Q: What is the target, and where does the binder sit?

A: It is a biotin/lipoyl-binding carrier protein from Micrococcaceae, possibly a single domain of it. The binder, a nanobody, is modelled against strands and loops that offer both hydrophobic and charged side chains. All structures and effects here are computed predictions, with no experimental confirmation.

Q: Here is the target: MAETIAADMGANVWKILVAPGDKVEEDDVFMILEAMKMEIPVTAEDSGTVLSIDVAEGDVVAPGQALIQFESE

And here is the starting nanobody, numbered sequentially along its chain, as the target is: QVQLQESGGGLVQPGGSLRLSCAASGSISIILGSGWYRQTPGNQRELVATISLFGNIDYADSLKGRFTISRENAENTVYLQMNSLKPEDTAIYYCKYAAILPRRRLGEYWGQGTQVTVSS

Backbone model:
């Protein structure tokens, strides 16, 4: 089942570390966000596959905004 | 694997200065942050200073004004400049890195510690 990985708070998308089709394991990092000069790693809670990426590096995101569509195992 | 090499500790008189350094090596994709902690016998390891990926710096309140954290990104090295040293600053100082390794693995890494002794 697909899950949406969303931002917890407003932030800038600094670096995206995955691409559609990538397989990840629990605790792997999808991307790094930046808020108030602090790094915020966005990590996988479960093993799975990245389906799509809803944002680009340089984007500004709001709380609850979709980042990644993810299929957990 | 990440390896940390600490240096700059030693014996110094009260009022003196020391500069600690900690170089990270190994397969590292991104350094998220680094910092310094210290520990005295019988006590828990305590925060001294941290510097984030984006340059945010945090110090233990009691140490502001005497200690300065800095870094050199080209060498993956973090420094702690310690001025106006007091006997109460005597401790083992540990560097810490938070980093992402190849294959997107997030980890925390600690140095072996370097002794700082402030004594007449």
């Amino acid at each position: 089942m697909a899950e949406t990985i969303a931002a917890d708070m407003g932030a800038n998308v600094w670096k995206i570390l995955v691409a559609p089709g990538d397989k990840v394991e629990e605790d792997d990092v999808f991307m790094i966000l930046e808020a108030m000069k602090m790094e915020i790693p966005v990590t996988a809670e479960d093993s799975g596959t990245v389906l799509s990426i809803d944002v680009a590096e340089g984007d500004v995101v709001a709380p609850g905004q979709a980042l990644i569509q993810f299929e957990s195992e | 694997q990440v390896q940390l090499q600490e240096s700059g500790g030693g014996l110094v008189q009260p009022g003196g200065s020391l500069r600690l350094s900690c170089a990270a090596s190994g397969s590292i994709s991104i350094i998220l942050g680094s910092g310094w902690y210290r520990q005295t016998p019988g006590n828990q390891r305590e925060l001294v200073a941290t510097i984030s990926l984006f340059g945010n710096i945090d110090y233990a309140d009691s140490l502001k004004g005497r200690f300065t954290i800095s870094r050199e990104n080209a060498e993956n090295t973090v420094y702690l400049q310690m001025n106006s040293l007091k006997p109460e600053d005597t401790a083992i100082y540990y560097c810490k890195y938070a980093a992402i390794l190849p294959r997107r693995r997030l980890g925390e890494y600690w140095g072996q510690g370097t002794q700082v002794t402030v004594s007449s």

What touches what?

A: The binder's CDR1 lies against target W14, K15, I32 and E39. CDR2 covers target W14, E34 and K37 to E39. CDR3 reaches target L17, V18, V29 and I32, along with the acidic D22, E25 and D28. Each step mutates the binder and is compared with the reference, the best design so far.

Q: Binder S52, in CDR2, hydrogen-bonds to the backbone of target K37 and rests against M38. Will S52→K let the binder engage the target more strongly?

A: Yes, more strongly, by prediction, so this becomes the reference. K52 forms a salt bridge with target E39, and binder N56 takes over the bond to K37. The charge pairing probably outweighs some lost packing and the loss of binder L53's backbone bond to E39.

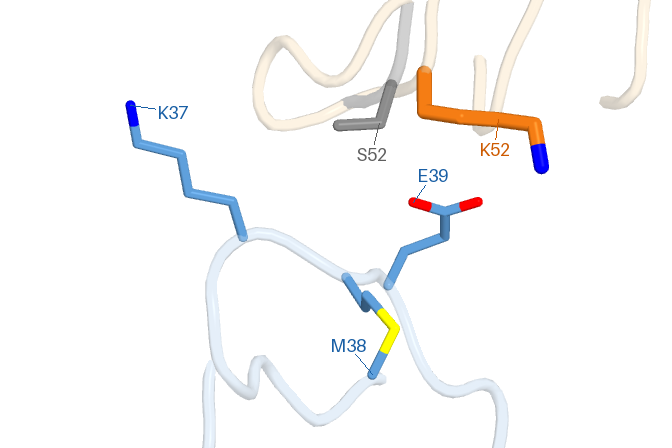
S52→K beside target K37, M38 and E39, with the old side chain in gray, the new one in orange and target residues in blue. In every panel, a dashed line is a polar contact in that particular model; the text goes by what most predictions agree on, which may be fewer bonds.

Q: Its neighbour L53 leans on target W14 and E39. Would L53→A make the binder better?

A: Probably not; it looks worse, and L53 stays. Alanine still touches both residues and regains the backbone bond to E39, but binder K52 loses its salt bridge and binder F54 loses target M38. Leucine's bulk may help hold the loop in position.

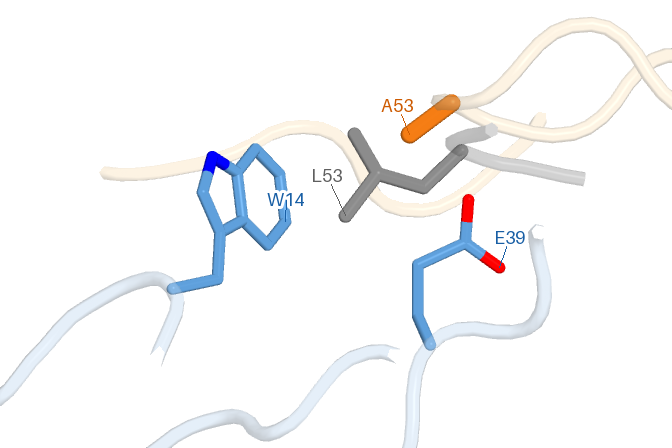
L53→A with target W14 and E39.

Q: Binder R103, in CDR3, only grazes target D28. Good or bad for binding: R103→Y?

A: Neither, the prediction says, and the reference stands. Tyrosine is just as peripheral, which suggests that the arginine's charge contributes little here.

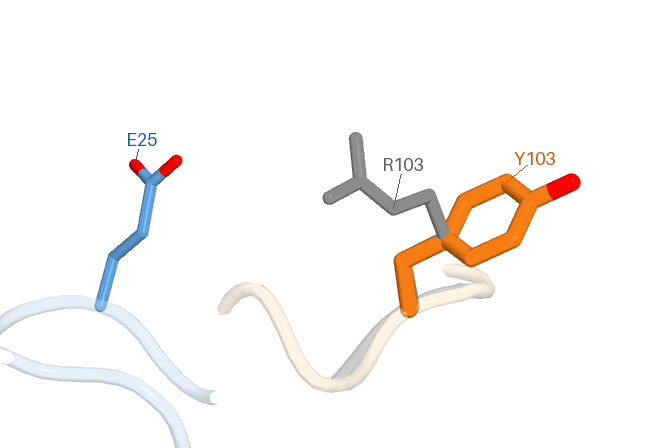
R103→Y with target E25.

Q: Binder F54 nestles among target W14, E34, K37, M38 and E39. Binder R104 touches target L17 and V18, pairs with D22 and hydrogen-bonds to the backbones of K23 and V29. Should a variant with F54→Y and R104→V bind worse than the reference?

A: Yes, it is predicted to be far worse, and is dropped. The model cannot place it reliably on the target. Valine cannot form the salt bridge and tyrosine adds a hydroxyl in close quarters, but this step cannot separate the two effects.

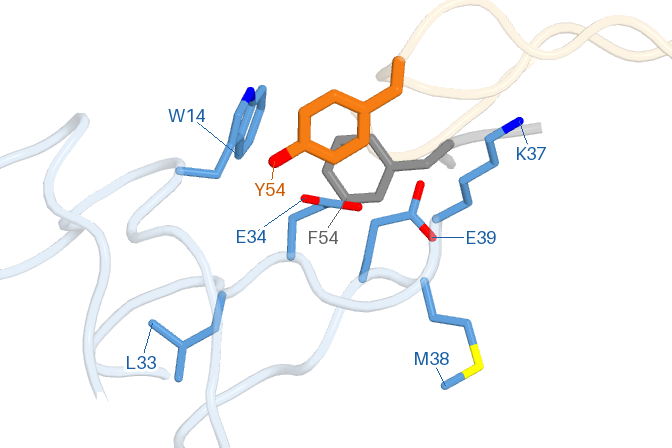
F54→Y amid target W14, L33, E34 and K37 to E39.

Q: Binder L53 and F54 share target W14 and E39, while R103 is at the edge near D28. Could L53→Y, F54→Y and R103→L together boost affinity?

A: No, they likely reduce it sharply, so none is kept. Again no dependable pose emerges. Larger neighbouring side chains may crowd CDR2, and F54→Y is common to both failures, though it has not yet appeared alone.

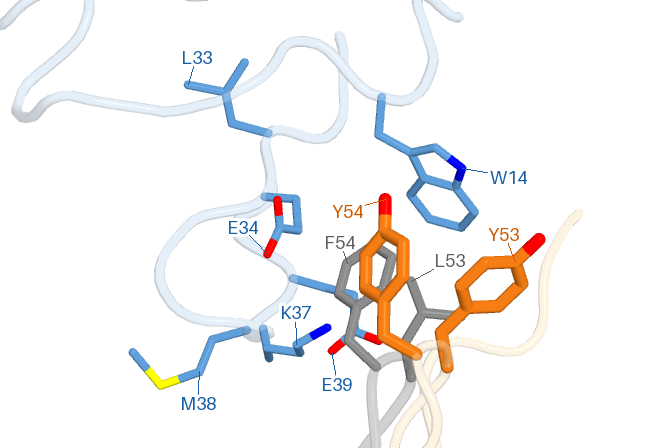
L53→Y and F54→Y near target W14, L33, E34 and K37 to E39.

Q: Binder A99, in CDR3, has no lasting contact with the target. Characterise the binding outcome of A99→V.

A: Improved binding is predicted, and V99 joins K52 in the reference. Valine makes no steady contact either, but binder L106 now settles against target V29. The effect is presumably indirect, with the branched side chain shaping or stiffening the loop.

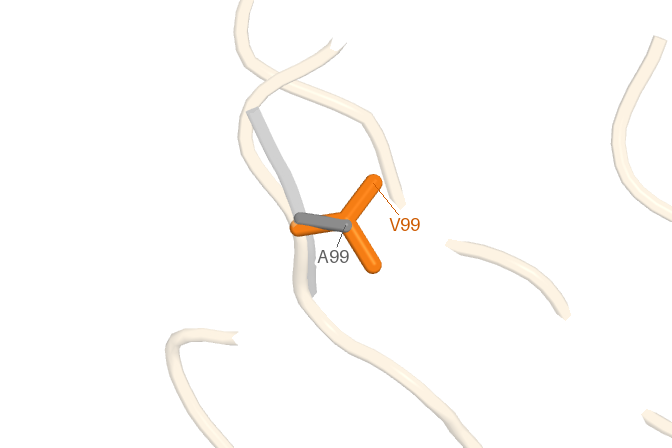
A99→V, with no target residue close enough to draw.

Q: Binder F54 still sits between target W14 and the stretch from K37 to E39. Will F54→Y alone let the binder engage more strongly?

A: No, far less strongly in the prediction, with no trustworthy pose, so F54 stays. One added hydroxyl is enough, and could account for both earlier failures containing it. The pocket probably has no room for that group, or no suitable hydrogen-bond partner.

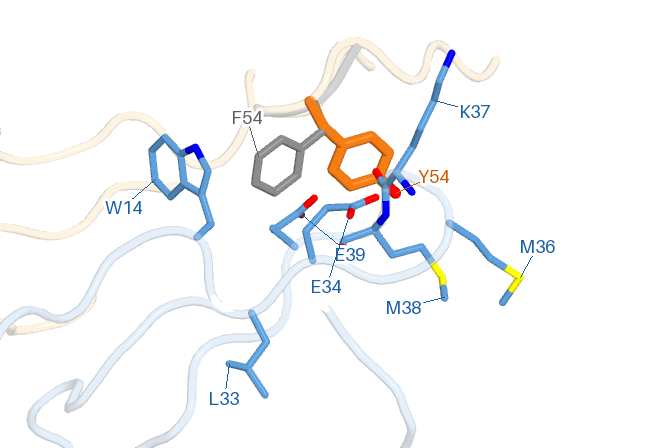
F54→Y laid onto the earlier design's pose, among target W14, L33, E34 and M36 to E39.

Q: In CDR1, binder I30 contacts target W14, K15 and I32. Would I30→V make the binder better?

A: Probably not; it looks unchanged, and I30 remains. Valine keeps W14 and I32 but gives up K15, while binder L32 slips off target E39. Those lost contacts seem to matter little.

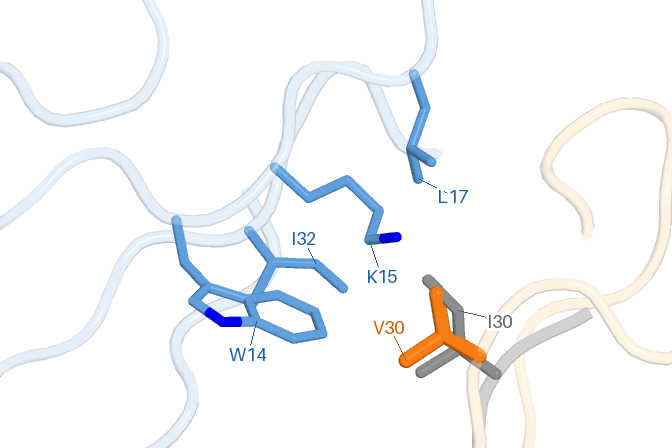
I30→V with target W14, K15, L17 and I32.

Q: In the current reference, binder R105 only brushes target E25 and D28, and binder L106 touches V29. Good or bad for binding: R105→K with L106→I?

A: Good, as modelled, and both carry forward. K105 forms salt bridges with E25 and D28 and a hydrogen bond to the backbone of E26, as arginine did in the starting design. I106 keeps V29 and adds target P41. Better charge pairing and broader hydrophobic packing are both plausible causes, and neither mutation is tested alone.

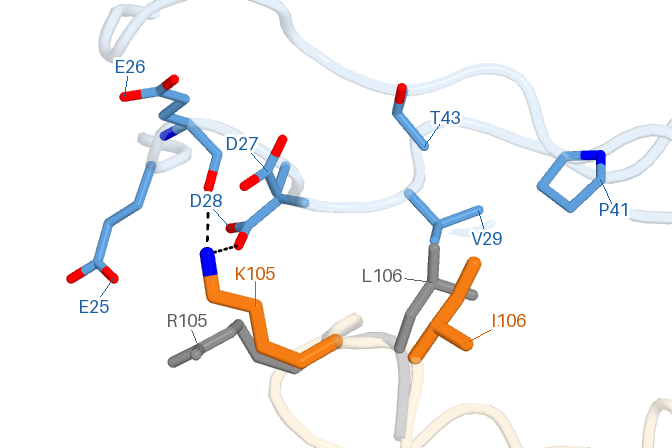
R105→K and L106→I with target E25 to V29, P41 and T43.

Q: Binder I30 now rests on target W14, L17 and I32. Binder L32 is marginal near target I32 and E39, as R103 is near D28. Should I30→L, L32→H and R103→E together bind worse than the reference?

A: Yes, much worse by prediction, so the reference holds. L30 loses L17, H32 lies against E39, and E103 stays peripheral. A negative charge beside an acidic patch could be unfavourable, but these small contact changes do not explain so large a drop.

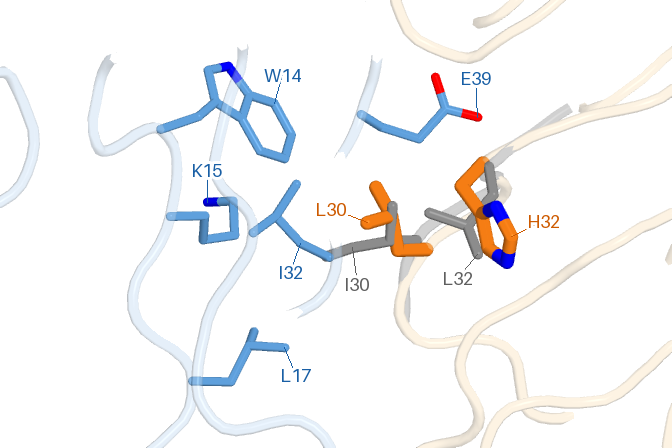
I30→L and L32→H with target W14, K15, L17, I32 and E39.

Q: Binder L32 skims target I32 and E39, and N56 bonds to the backbone of K37. Binder R104 touches target V18 and D28, pairs with D22 and bonds backbone to backbone with V29. Could L32→N, N56→Y and R104→S boost affinity?

A: No, they likely cut it severely, and are discarded. The predicted placement becomes uncertain. Serine lacks the reach and charge to pair with D22, making it a natural suspect, but the other mutations may contribute.

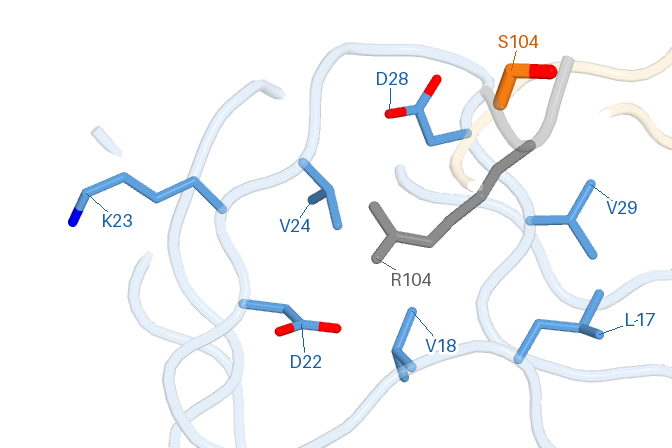
R104→S with target L17, V18, D22 to V24, D28 and V29.

Q: Binder K52 now lies against target E39 without its salt bridge. Binder I100 covers target L17, V29 and I32, and R103 still skirts D28. Characterise the outcome of K52→G, I100→V and R103→N.

A: Improved binding is expected, and this is the new reference. G52 hardly meets E39, V100 keeps only V29, and N103 stays at the edge. Binder N56 loses its bond to K37, but L53 regains its backbone bond to E39, L32 packs against E39, and F54 adds target I32. Smaller side chains may let the loops seat more closely, though no single mutation can take the credit.

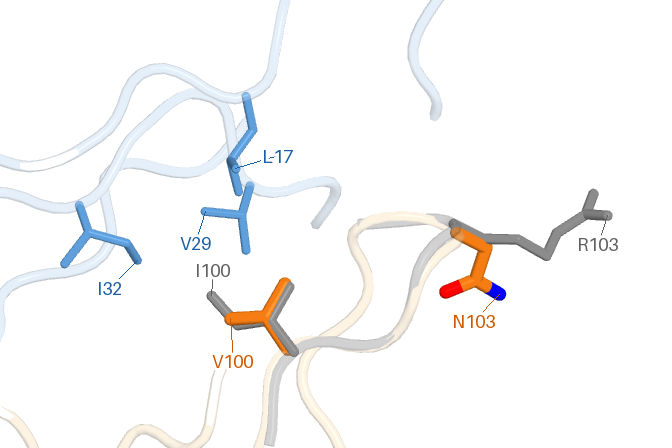
I100→V and R103→N with target L17, V29 and I32.

Q: Binder F54's pocket now includes target I32, N103 grazes D28, and K105 pairs with E25 and D28. Will F54→K, N103→V and K105→M let the binder engage more strongly?

A: No, far less strongly, the model indicates, and it finds no convincing pose. The reference is unchanged. Losing both an aromatic anchor and a well-placed positive charge is a likely cause, with the share of each unknown.

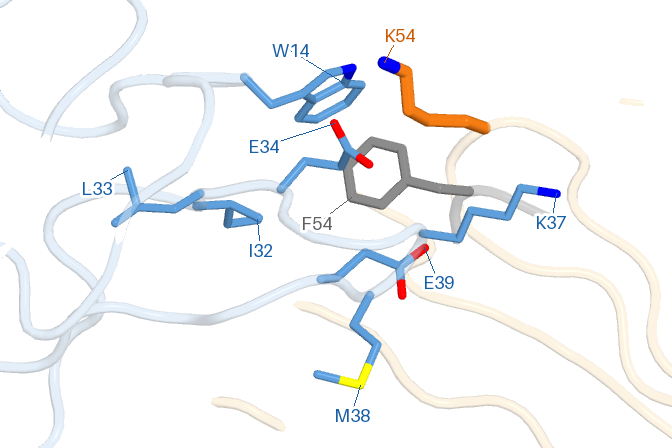
F54→K among target W14, I32 to E34 and K37 to E39.

Q: Binder F54 spans target W14, I32, E34 and K37 to E39. Would F54→L make the binder better?

A: Probably not; it looks much worse, so phenylalanine stays. Leucine holds on to W14 and E34 and loses the rest. Being hydrophobic is apparently not enough. Since tyrosine also fares badly, the pocket seems to need a flat ring of just this size.

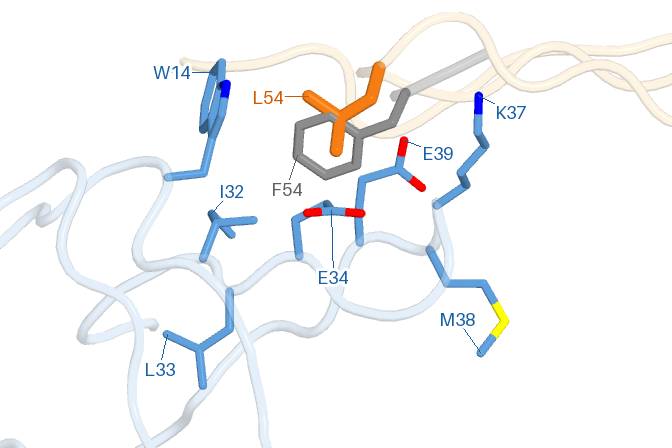
F54→L among target W14, I32 to E34 and K37 to E39.

Q: Binder L53 touches target W14 and bonds to E39, F54 fills its pocket, and I106 covers target V29 and P41. Good or bad for binding: L53→E, F54→E and I106→W?

A: Very bad, according to the prediction, and none is retained. E53 keeps only W14, and E54 sits close to the like charge of target E34. W106 preserves both contacts, though binder V100 leaves V29. Repulsion and lost packing in CDR2 probably outweigh the few contacts gained elsewhere.

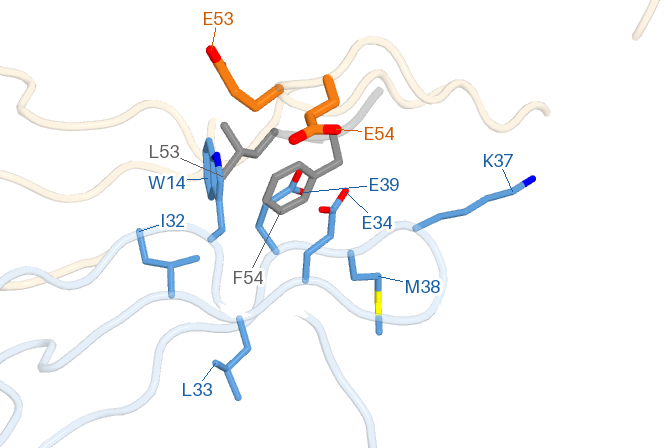
L53→E and F54→E near target W14, I32 to E34 and K37 to E39.

Q: Binder N103 has only a glancing contact with target D28. Should the N103→I variant bind worse than the reference?

A: No, it should bind about the same, and N103 stays. Isoleucine is equally remote. Binder R104 gains packing with target L17 and a bond to the backbone of K23, without a clear predicted benefit.

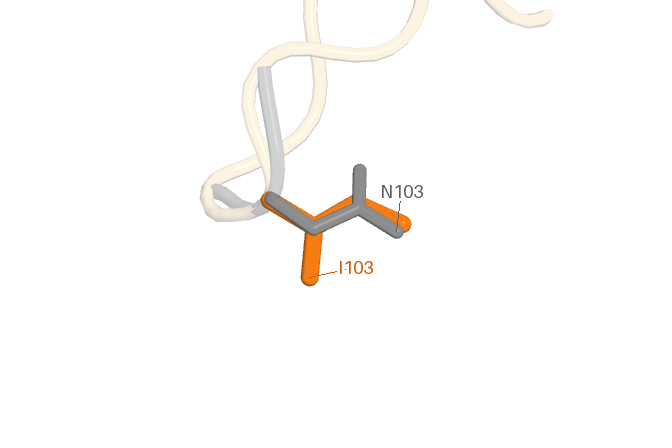
N103→I, with no target residue near enough to show.

Q: Binder I30 lies on target W14 and L17, and F54 also meets W14 from its pocket. Could I30→T with F54→Y boost affinity?

A: No, it likely falls steeply, and the pair is set aside. The pose cannot be trusted. F54→Y alone had this effect in an earlier reference, so little can be inferred about threonine.

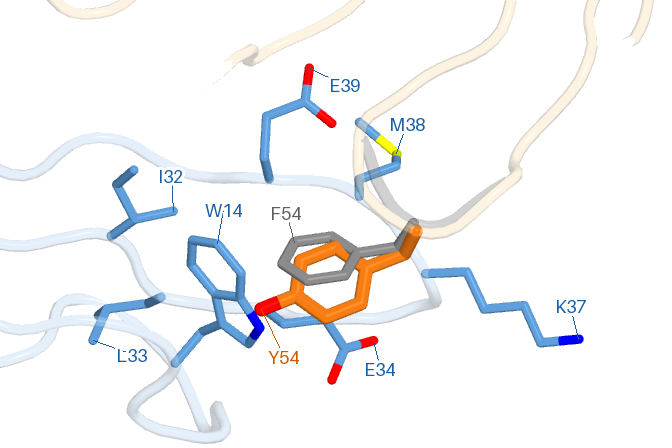
F54→Y beside target W14, I32 to E34 and K37 to E39.

Q: Binder N103 remains on the fringe of target D28. Characterise the binding outcome of N103→S.

A: Unchanged binding is predicted, so the reference stands. Serine also scarcely reaches D28. With tyrosine and isoleucine making no difference either, this side chain probably points mostly into solvent.

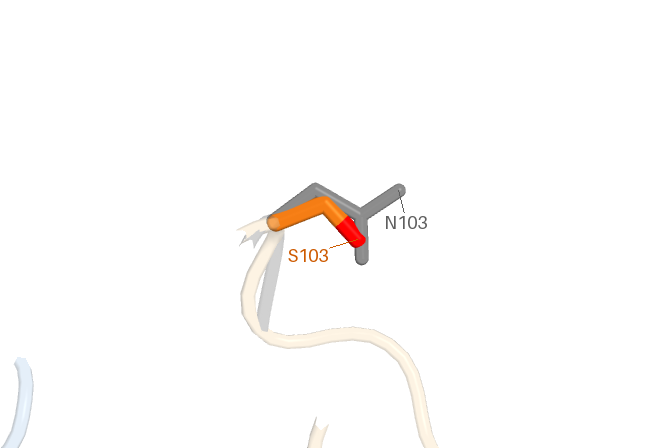
N103→S, with no target residue within drawing range.

Q: Binder L53 and F54 both meet target W14 and E39. Binder R104 pairs with target D22, touches V18 and D28, and bonds to the backbones of L17 and V29. Will L53→F, F54→W and R104→H let the binder engage more strongly?

A: No, much less strongly in the model, which settles on no reliable pose, so they are dropped. The larger rings may overfill the space by W14, and histidine is shorter than arginine and mostly uncharged. Any of the three could be responsible.

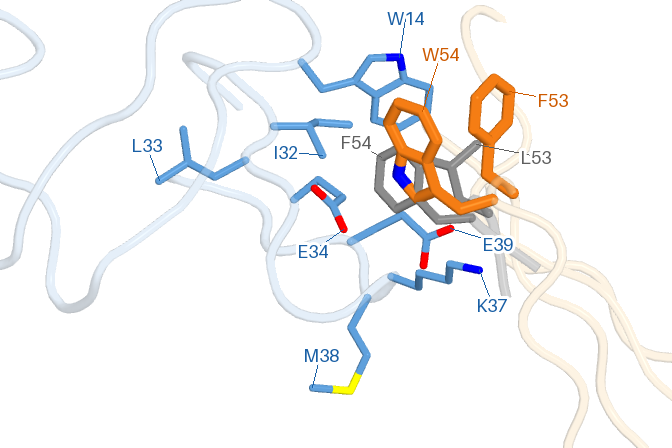
L53→F and F54→W near target W14, I32 to E34 and K37 to E39.

Q: Which design is best overall?

A: The one from step 12, predicted to bind far better than the start, with a confidently modelled interface. It carries S52→G, A99→V, I100→V, R103→N, R105→K and L106→I.

Its sequence is: QVQLQESGGGLVQPGGSLRLSCAASGSISIILGSGWYRQTPGNQRELVATIGLFGNIDYADSLKGRFTISRENAENTVYLQMNSLKPEDTAIYYCKYAVVLPNRKIGEYWGQGTQVTVSS

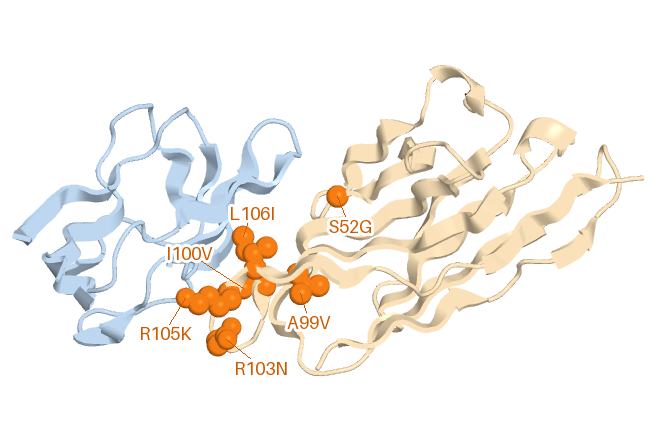
The final complex, with the target in pale blue, the binder in pale orange and side chains that differ from the start as orange spheres.

Q: What does this target want from a binder?

A: The predictions favor, above all, phenylalanine at binder position 54, in the pocket formed by target W14, I32, E34 and K37 to E39. Leucine at 53 supports it, and isoleucine or valine at 30 covers W14.

In CDR3 they favor positive charges facing the acidic patch, with arginine at 104 for target D22 and lysine at 105 for E25 and D28. Every variant lacking R104 fares badly, though each has other mutations too. Branched hydrophobic residues at binder 100 and 106 suit target V29, with 106 also reaching P41, and valine at 99 appears to help indirectly. Binder 103 accepts varied side chains, and 52 can be lysine or glycine, depending on its surroundings.

They argue against replacing F54, even with tyrosine or leucine, against shrinking L53 to alanine, and, less conclusively, against adding negative charge near target E34 or stripping positive charge from binder 104 and 105.